The starting design was a 116-residue nanobody, modelled against a putative zinc-binding protein from Archaea and sitting mainly along a helix near the target's C-terminal end. All structures and binding outcomes here were predicted from computed models of the interface, not measured.

Target sequence: MEAGKQEECLCGGGPILVYACSGGSNVGQISNEVAKLLAVSGRARMSCAAGIGGHVGGIVESARAAEMSVVIDGCPLACAKKSFEHLGLKPGMHVVITDLGIKKSYNLNSVRKEEVDLVLNHVANRLPTPTKVQI

Starting nanobody: QVQLVESGGGLVQPGGRLRLSCAASGFTTNSYVLQWYRQSPGTERELVAAIALKTGITDYGDSVKGRFTISRDNAKTTVYLEMNSLKPEDTATYYCSAYREFDNYWGRGTQVTVSS

Residues are numbered sequentially along each chain, not by an antibody scheme. At one end of the helix, the binder's CDR2 loop gathered around target E114, while binder I57 rested on target G101 and I102. In the middle, binder V33 lay against target D117 and L118, binder Y99 against D117 and N121, and binder Q35 hydrogen-bonded to N121. Farther along, binder Y37 and L47 met target N125, and binder D59 engaged target H122 and R126. From CDR3, E101 formed a salt bridge with target K113, and F102 reached target L37, S41 and L120.

Each candidate was made from the working design, meaning the best one so far.

The first candidate carried T55→H in CDR2, and predicted affinity stayed about level. Threonine had contacted target R112 and E114, hydrogen-bonding to the latter. Histidine preserved this and added a hydrogen bond to R112, without evident benefit, so T55 stayed.

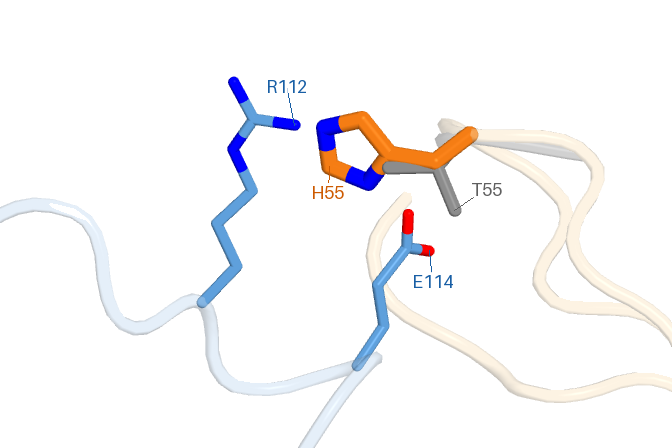
T55→H beside target R112 and E114, with the old side chain in gray, the new one in orange and target residues in blue. The close-ups each come from a single predicted structure, whose polar contacts are dashed; the description keeps to bonds found in a majority of the models.

With F102→I in CDR3, the modelled interaction got much weaker. Phenylalanine had rested against target L37, S41 and L120, a largely hydrophobic patch. Isoleucine is hydrophobic too, though differently shaped, but this candidate could not be placed reliably, leaving no new contacts to explain the loss.

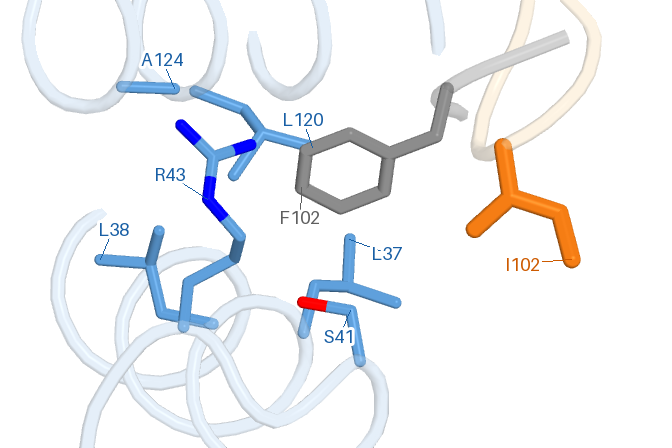
F102→I near target L37, L38, S41, R43, L120 and A124.

Pairing S31→P in CDR1 with K54→R in CDR2 was predicted to destabilize the complex severely. Serine had only grazed target E114, while lysine lay against it and made a backbone hydrogen bond to it. No dependable binding arrangement emerged. Proline may have constrained CDR1, but the two changes could not be judged separately.

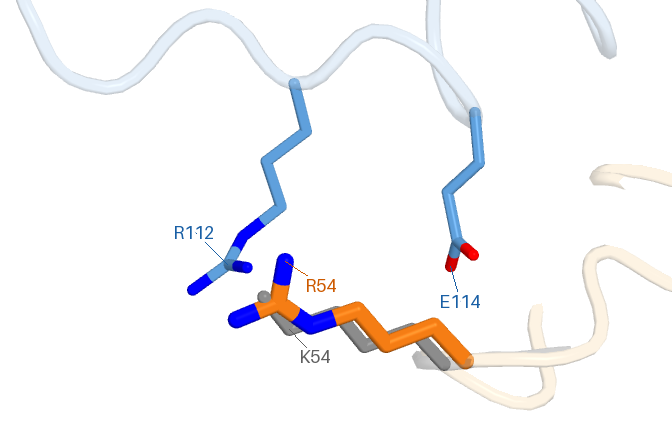
K54→R with target R112 and E114.

Next came F102→H, and predicted affinity rose. The contacts did not explain why. Histidine gave up target L37, S41 and L120 without finding a lasting partner, and hydrogen bonds from binder K54 and T55 to target E114 also disappeared. Filling that hydrophobic patch was apparently unnecessary. H102 entered the working design.

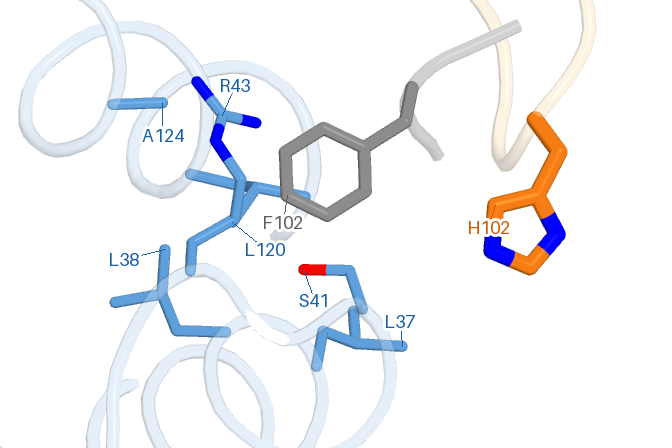
F102→H near target L37, L38, S41, R43, L120 and A124.

S31→I was expected to hurt binding. In place of a small polar residue that just brushed target E114, it put a bulkier hydrophobic one, and the binder's placement became uncertain. Position 31 may matter more for the loop's shape or exposure to water than for direct contact.

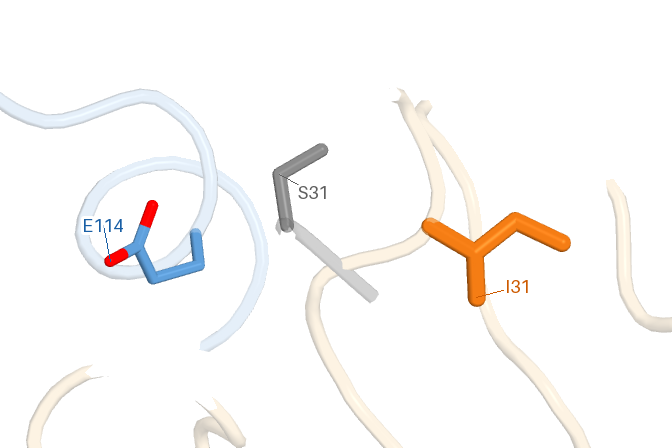
S31→I near target E114, with the candidate laid onto the earlier design's pose.

When Q35→N in CDR1 and Y99→F in CDR3 were made together, the modelled interaction got stronger. The shorter amide at binder position 35 still hydrogen-bonded to target N121. The ring at 99, now without its hydroxyl, lay against target D117 and L120 instead of D117 and N121, and leucine is a plausible partner for a less polar ring. Binder D62 lost its salt bridge to target R126. This candidate alone could not divide the credit, and both changes were carried forward.

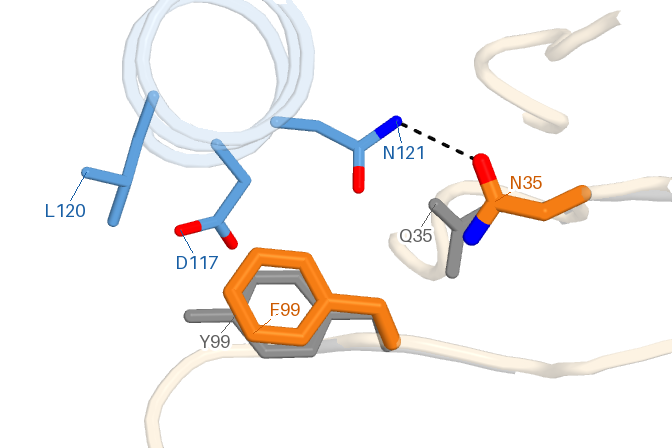
Y99→F and Q35→N with target D117, L120 and N121.

Predicted affinity fell sharply with V33→H in CDR1. Valine had sat against target D117 and L118 in the middle of the interface, whereas the histidine version found no convincing fit. A wider, more polar ring may have been hard to accommodate so close to the helix.

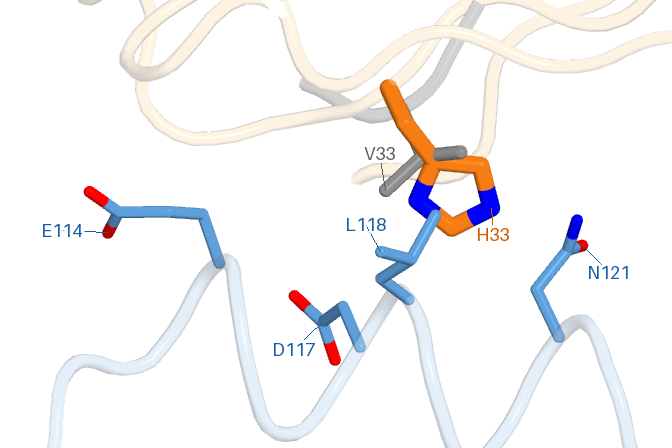
V33→H laid onto the earlier design's pose, beside target E114, D117, L118 and N121.

Another candidate combined the reversal N35→Q with I57→V in CDR2, and the predicted effect was negative. Glutamine kept the hydrogen bond to target N121. Isoleucine had been touching target G101, I102 and L118, and the smaller valine lost G101. Gains elsewhere, including the return of the salt bridge from binder D62 to target R126, did not compensate. Looser packing at 57 was a possible cause, though either change could have contributed.

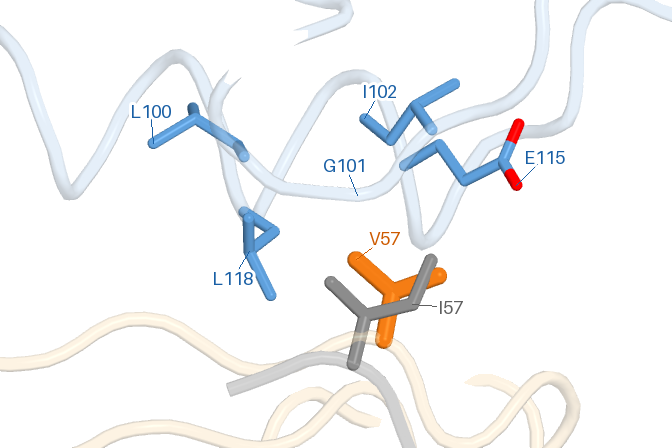
I57→V among target L100, G101, I102, E115 and L118.

D59→W in CDR2 made the modelled interaction far weaker. Aspartate had lain against target H122, hydrogen-bonded to it and formed a salt bridge with target R126. Tryptophan removed the charge and added considerable bulk, either of which might explain why no reliable complex was found.

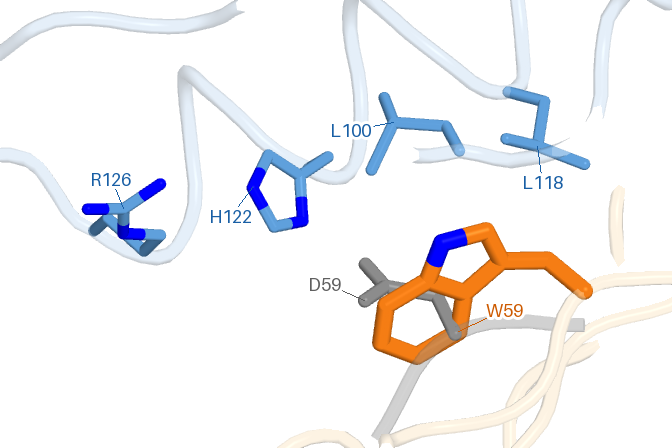
D59→W with target L100, L118, H122 and R126.

Together, A52→D in CDR2 and F99→L were expected to hurt badly. Alanine had made only glancing contact with target L118, and phenylalanine had covered target D117 and L120. The new placement was too uncertain to interpret. An added acid near target E114 could have been unfavorable, as could the loss of the flat ring.

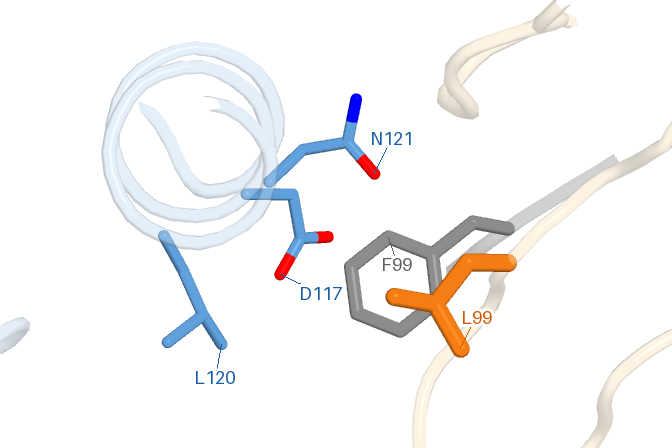
F99→L laid onto the earlier design's pose, near target D117, L120 and N121.

The neighboring CDR3 changes F99→Y and R100→K lowered predicted affinity. Tyrosine held on to target D117 but lost L120. Arginine had been in faint contact with D117, and lysine, despite carrying the same charge, had no consistent partner. Both positions lost something, so neither could be singled out.

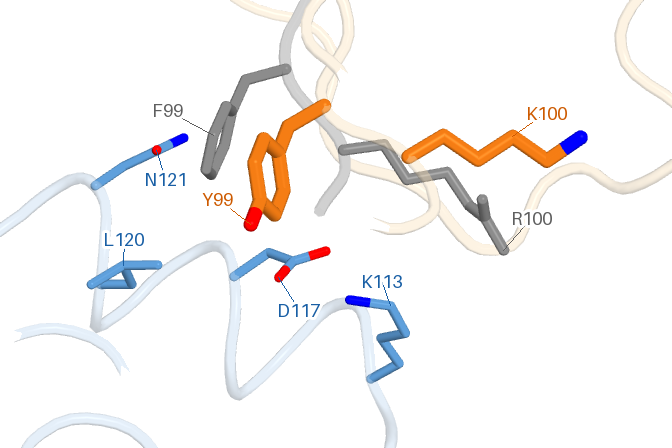
F99→Y and R100→K with target K113, D117, L120 and N121.

I57→M was predicted to destabilize the complex. Methionine retained target I102 and L118 but lost G101, just as valine had. Since all three side chains are hydrophobic, the preference probably came from shape, with isoleucine's combination of branching and length best matching this spot between loop and helix.

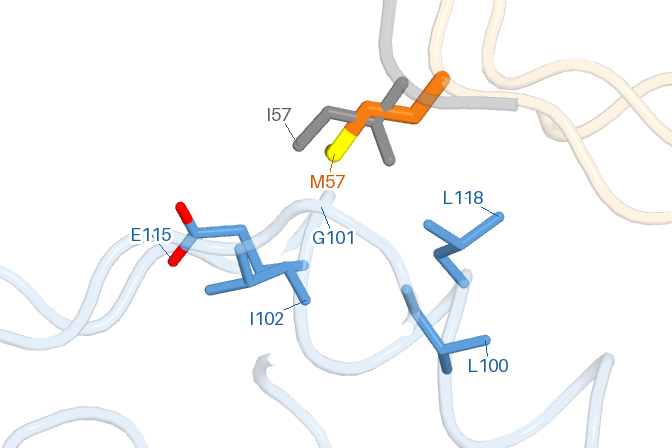
I57→M among target L100, G101, I102, E115 and L118.

For N35→S with D59→S, the predicted effect was strongly negative. The outgoing residues had made polar links to target N121, H122 and R126, and without them the binder had no well-defined position. Serine can hydrogen-bond, but it may have been too short at either site, and it cannot replace aspartate's charge.

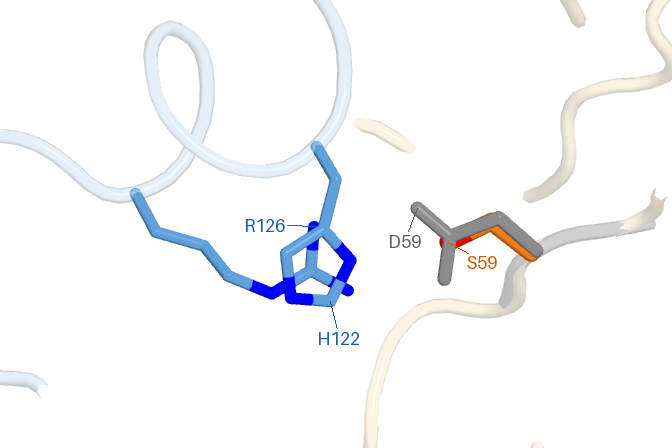
D59→S laid onto the earlier design's pose, beside target H122 and R126.

Introducing S31→E and I57→E brought a steep fall in predicted affinity. Binder E31 merely skimmed target K113 and E114. Binder E57 still reached target G101 and I102, but it lost L118 and sat against the similarly charged E115. Trading hydrophobic packing for repulsion was a likely cost, although the change at 31 may have added to it.

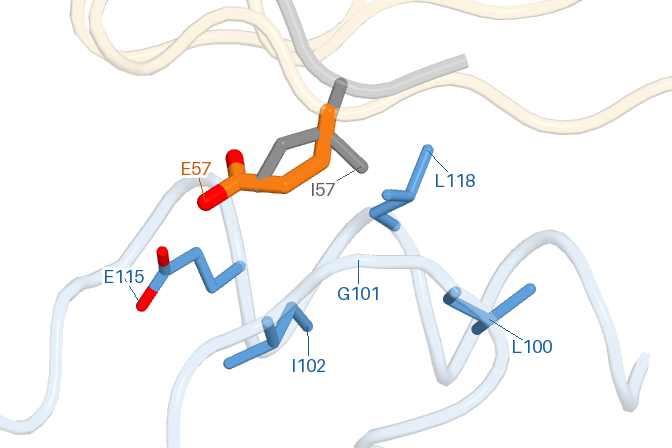
I57→E among target L100, G101, I102, E115 and L118.

The modelled interaction also got weaker with F99→R. Arginine might seem a natural partner for target D117, yet it formed no salt bridge and only brushed D117 and N121. Phenylalanine's packing against D117 and L120 was gone, and a new hydrogen bond from binder Y37 to target N121 apparently could not make up for it.

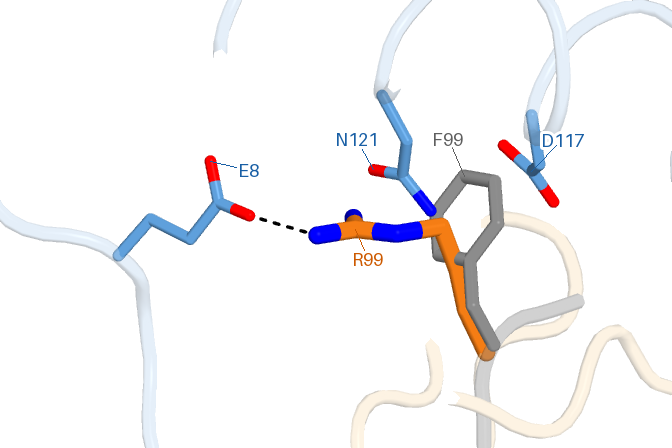
F99→R with target E8, D117 and N121, the old binder laid onto the new pose.

Made on its own, F99→Y had a negative predicted effect. Tyrosine again kept target D117 and lost L120, while binder D62 regained its salt bridge to target R126. Because the only chemical difference was a hydroxyl, this comparison isolated a preference for phenylalanine, suggesting that it had contributed to the earlier gain alongside Q35→N.

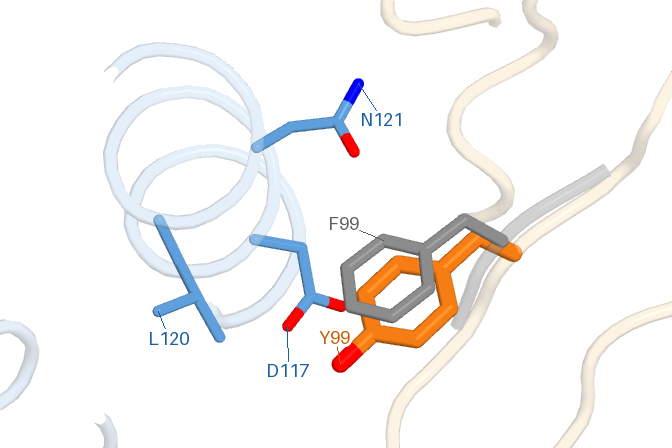
F99→Y with target D117, L120 and N121.

V33→I was predicted to stabilize the complex. Isoleucine maintained valine's contacts with target D117 and L118 and extended to N121. One extra carbon seemed to fill available space while preserving the branched, nonpolar character that histidine had lacked. I33 joined the working design.

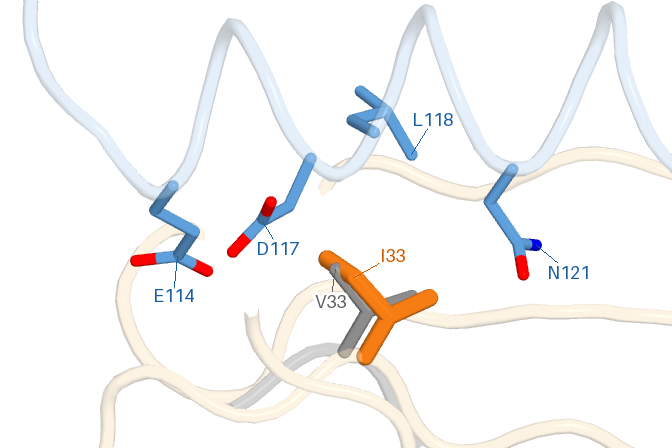
V33→I beside target E114, D117, L118 and N121.

With K54→Y, predicted affinity was essentially unchanged. The backbone hydrogen bond to target E114, which needs no particular side chain, survived, but lysine's packing there did not. Binder T55 recovered its hydrogen bonds to E114, while binder F99 lost a contact it had by then made with target N121. These shifts may have cancelled out, and K54 stayed.

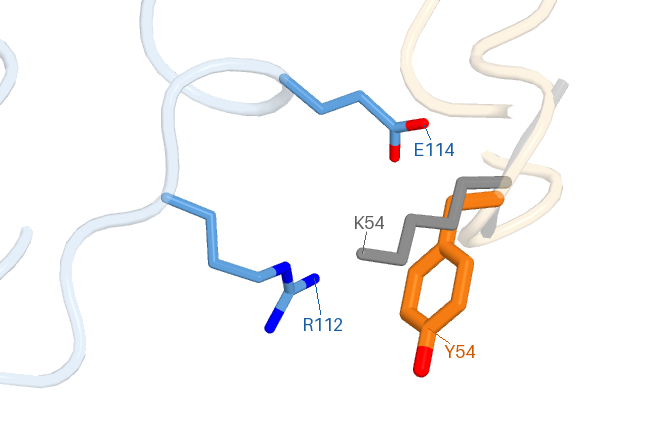
K54→Y with target R112 and E114.

The best design overall carried V33→I, Q35→N, Y99→F and F102→H. Its modelled interaction was far stronger than that of the starting design, and its interface was predicted with confidence.

Final nanobody: QVQLVESGGGLVQPGGRLRLSCAASGFTTNSYILNWYRQSPGTERELVAAIALKTGITDYGDSVKGRFTISRDNAKTTVYLEMNSLKPEDTATYYCSAFREHDNYWGRGTQVTVSS

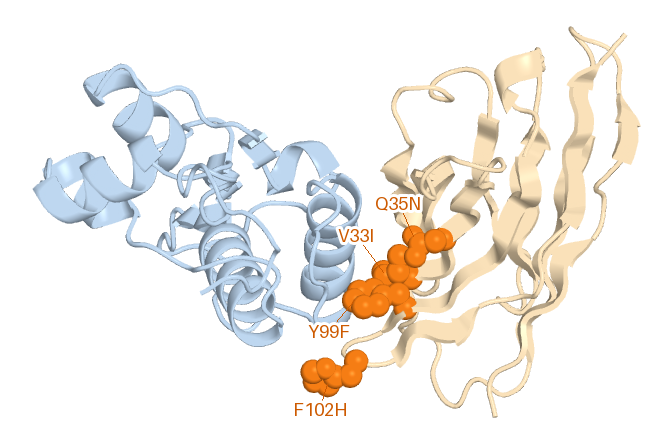
The whole final complex, with the target in pale blue, the binder in pale orange and side chains that differ from the start as orange spheres.

Taken together, the predictions favored a binder that followed the target helix from E114 to R126 and laid closely fitting nonpolar side chains on its middle. Isoleucine suited binder position 33, against target D117, L118 and N121. Phenylalanine suited binder position 99, against target D117, L120 and N121, and did better there than tyrosine or arginine. At binder position 57, beside target G101 and L118, no candidate with a replacement matched isoleucine.

Around that core, the favored contacts were polar. The CDR2 backbone held target E114, the backbone of binder E101 held target D117, and an amide at binder position 35 met target N121, though asparagine's advantage over glutamine was never isolated. Aspartate at binder position 59 paired with target H122 and R126. The framework took part as well, with Y37 and L47 on target N125, the Y60 backbone on R126 and E44 on T129. Binder position 102 did best as histidine, for reasons the contacts left unclear.

The predictions argued against histidine at binder position 33, isoleucine at 31 or 102, and giving up D59. Less certainly, because they came in paired changes, they also disfavored acids at binder positions 52 and 57, near the target's own acidic residues. An extra hydrogen bond or salt bridge did not by itself raise predicted affinity, and small adjustments of shape along the helix were the better guide.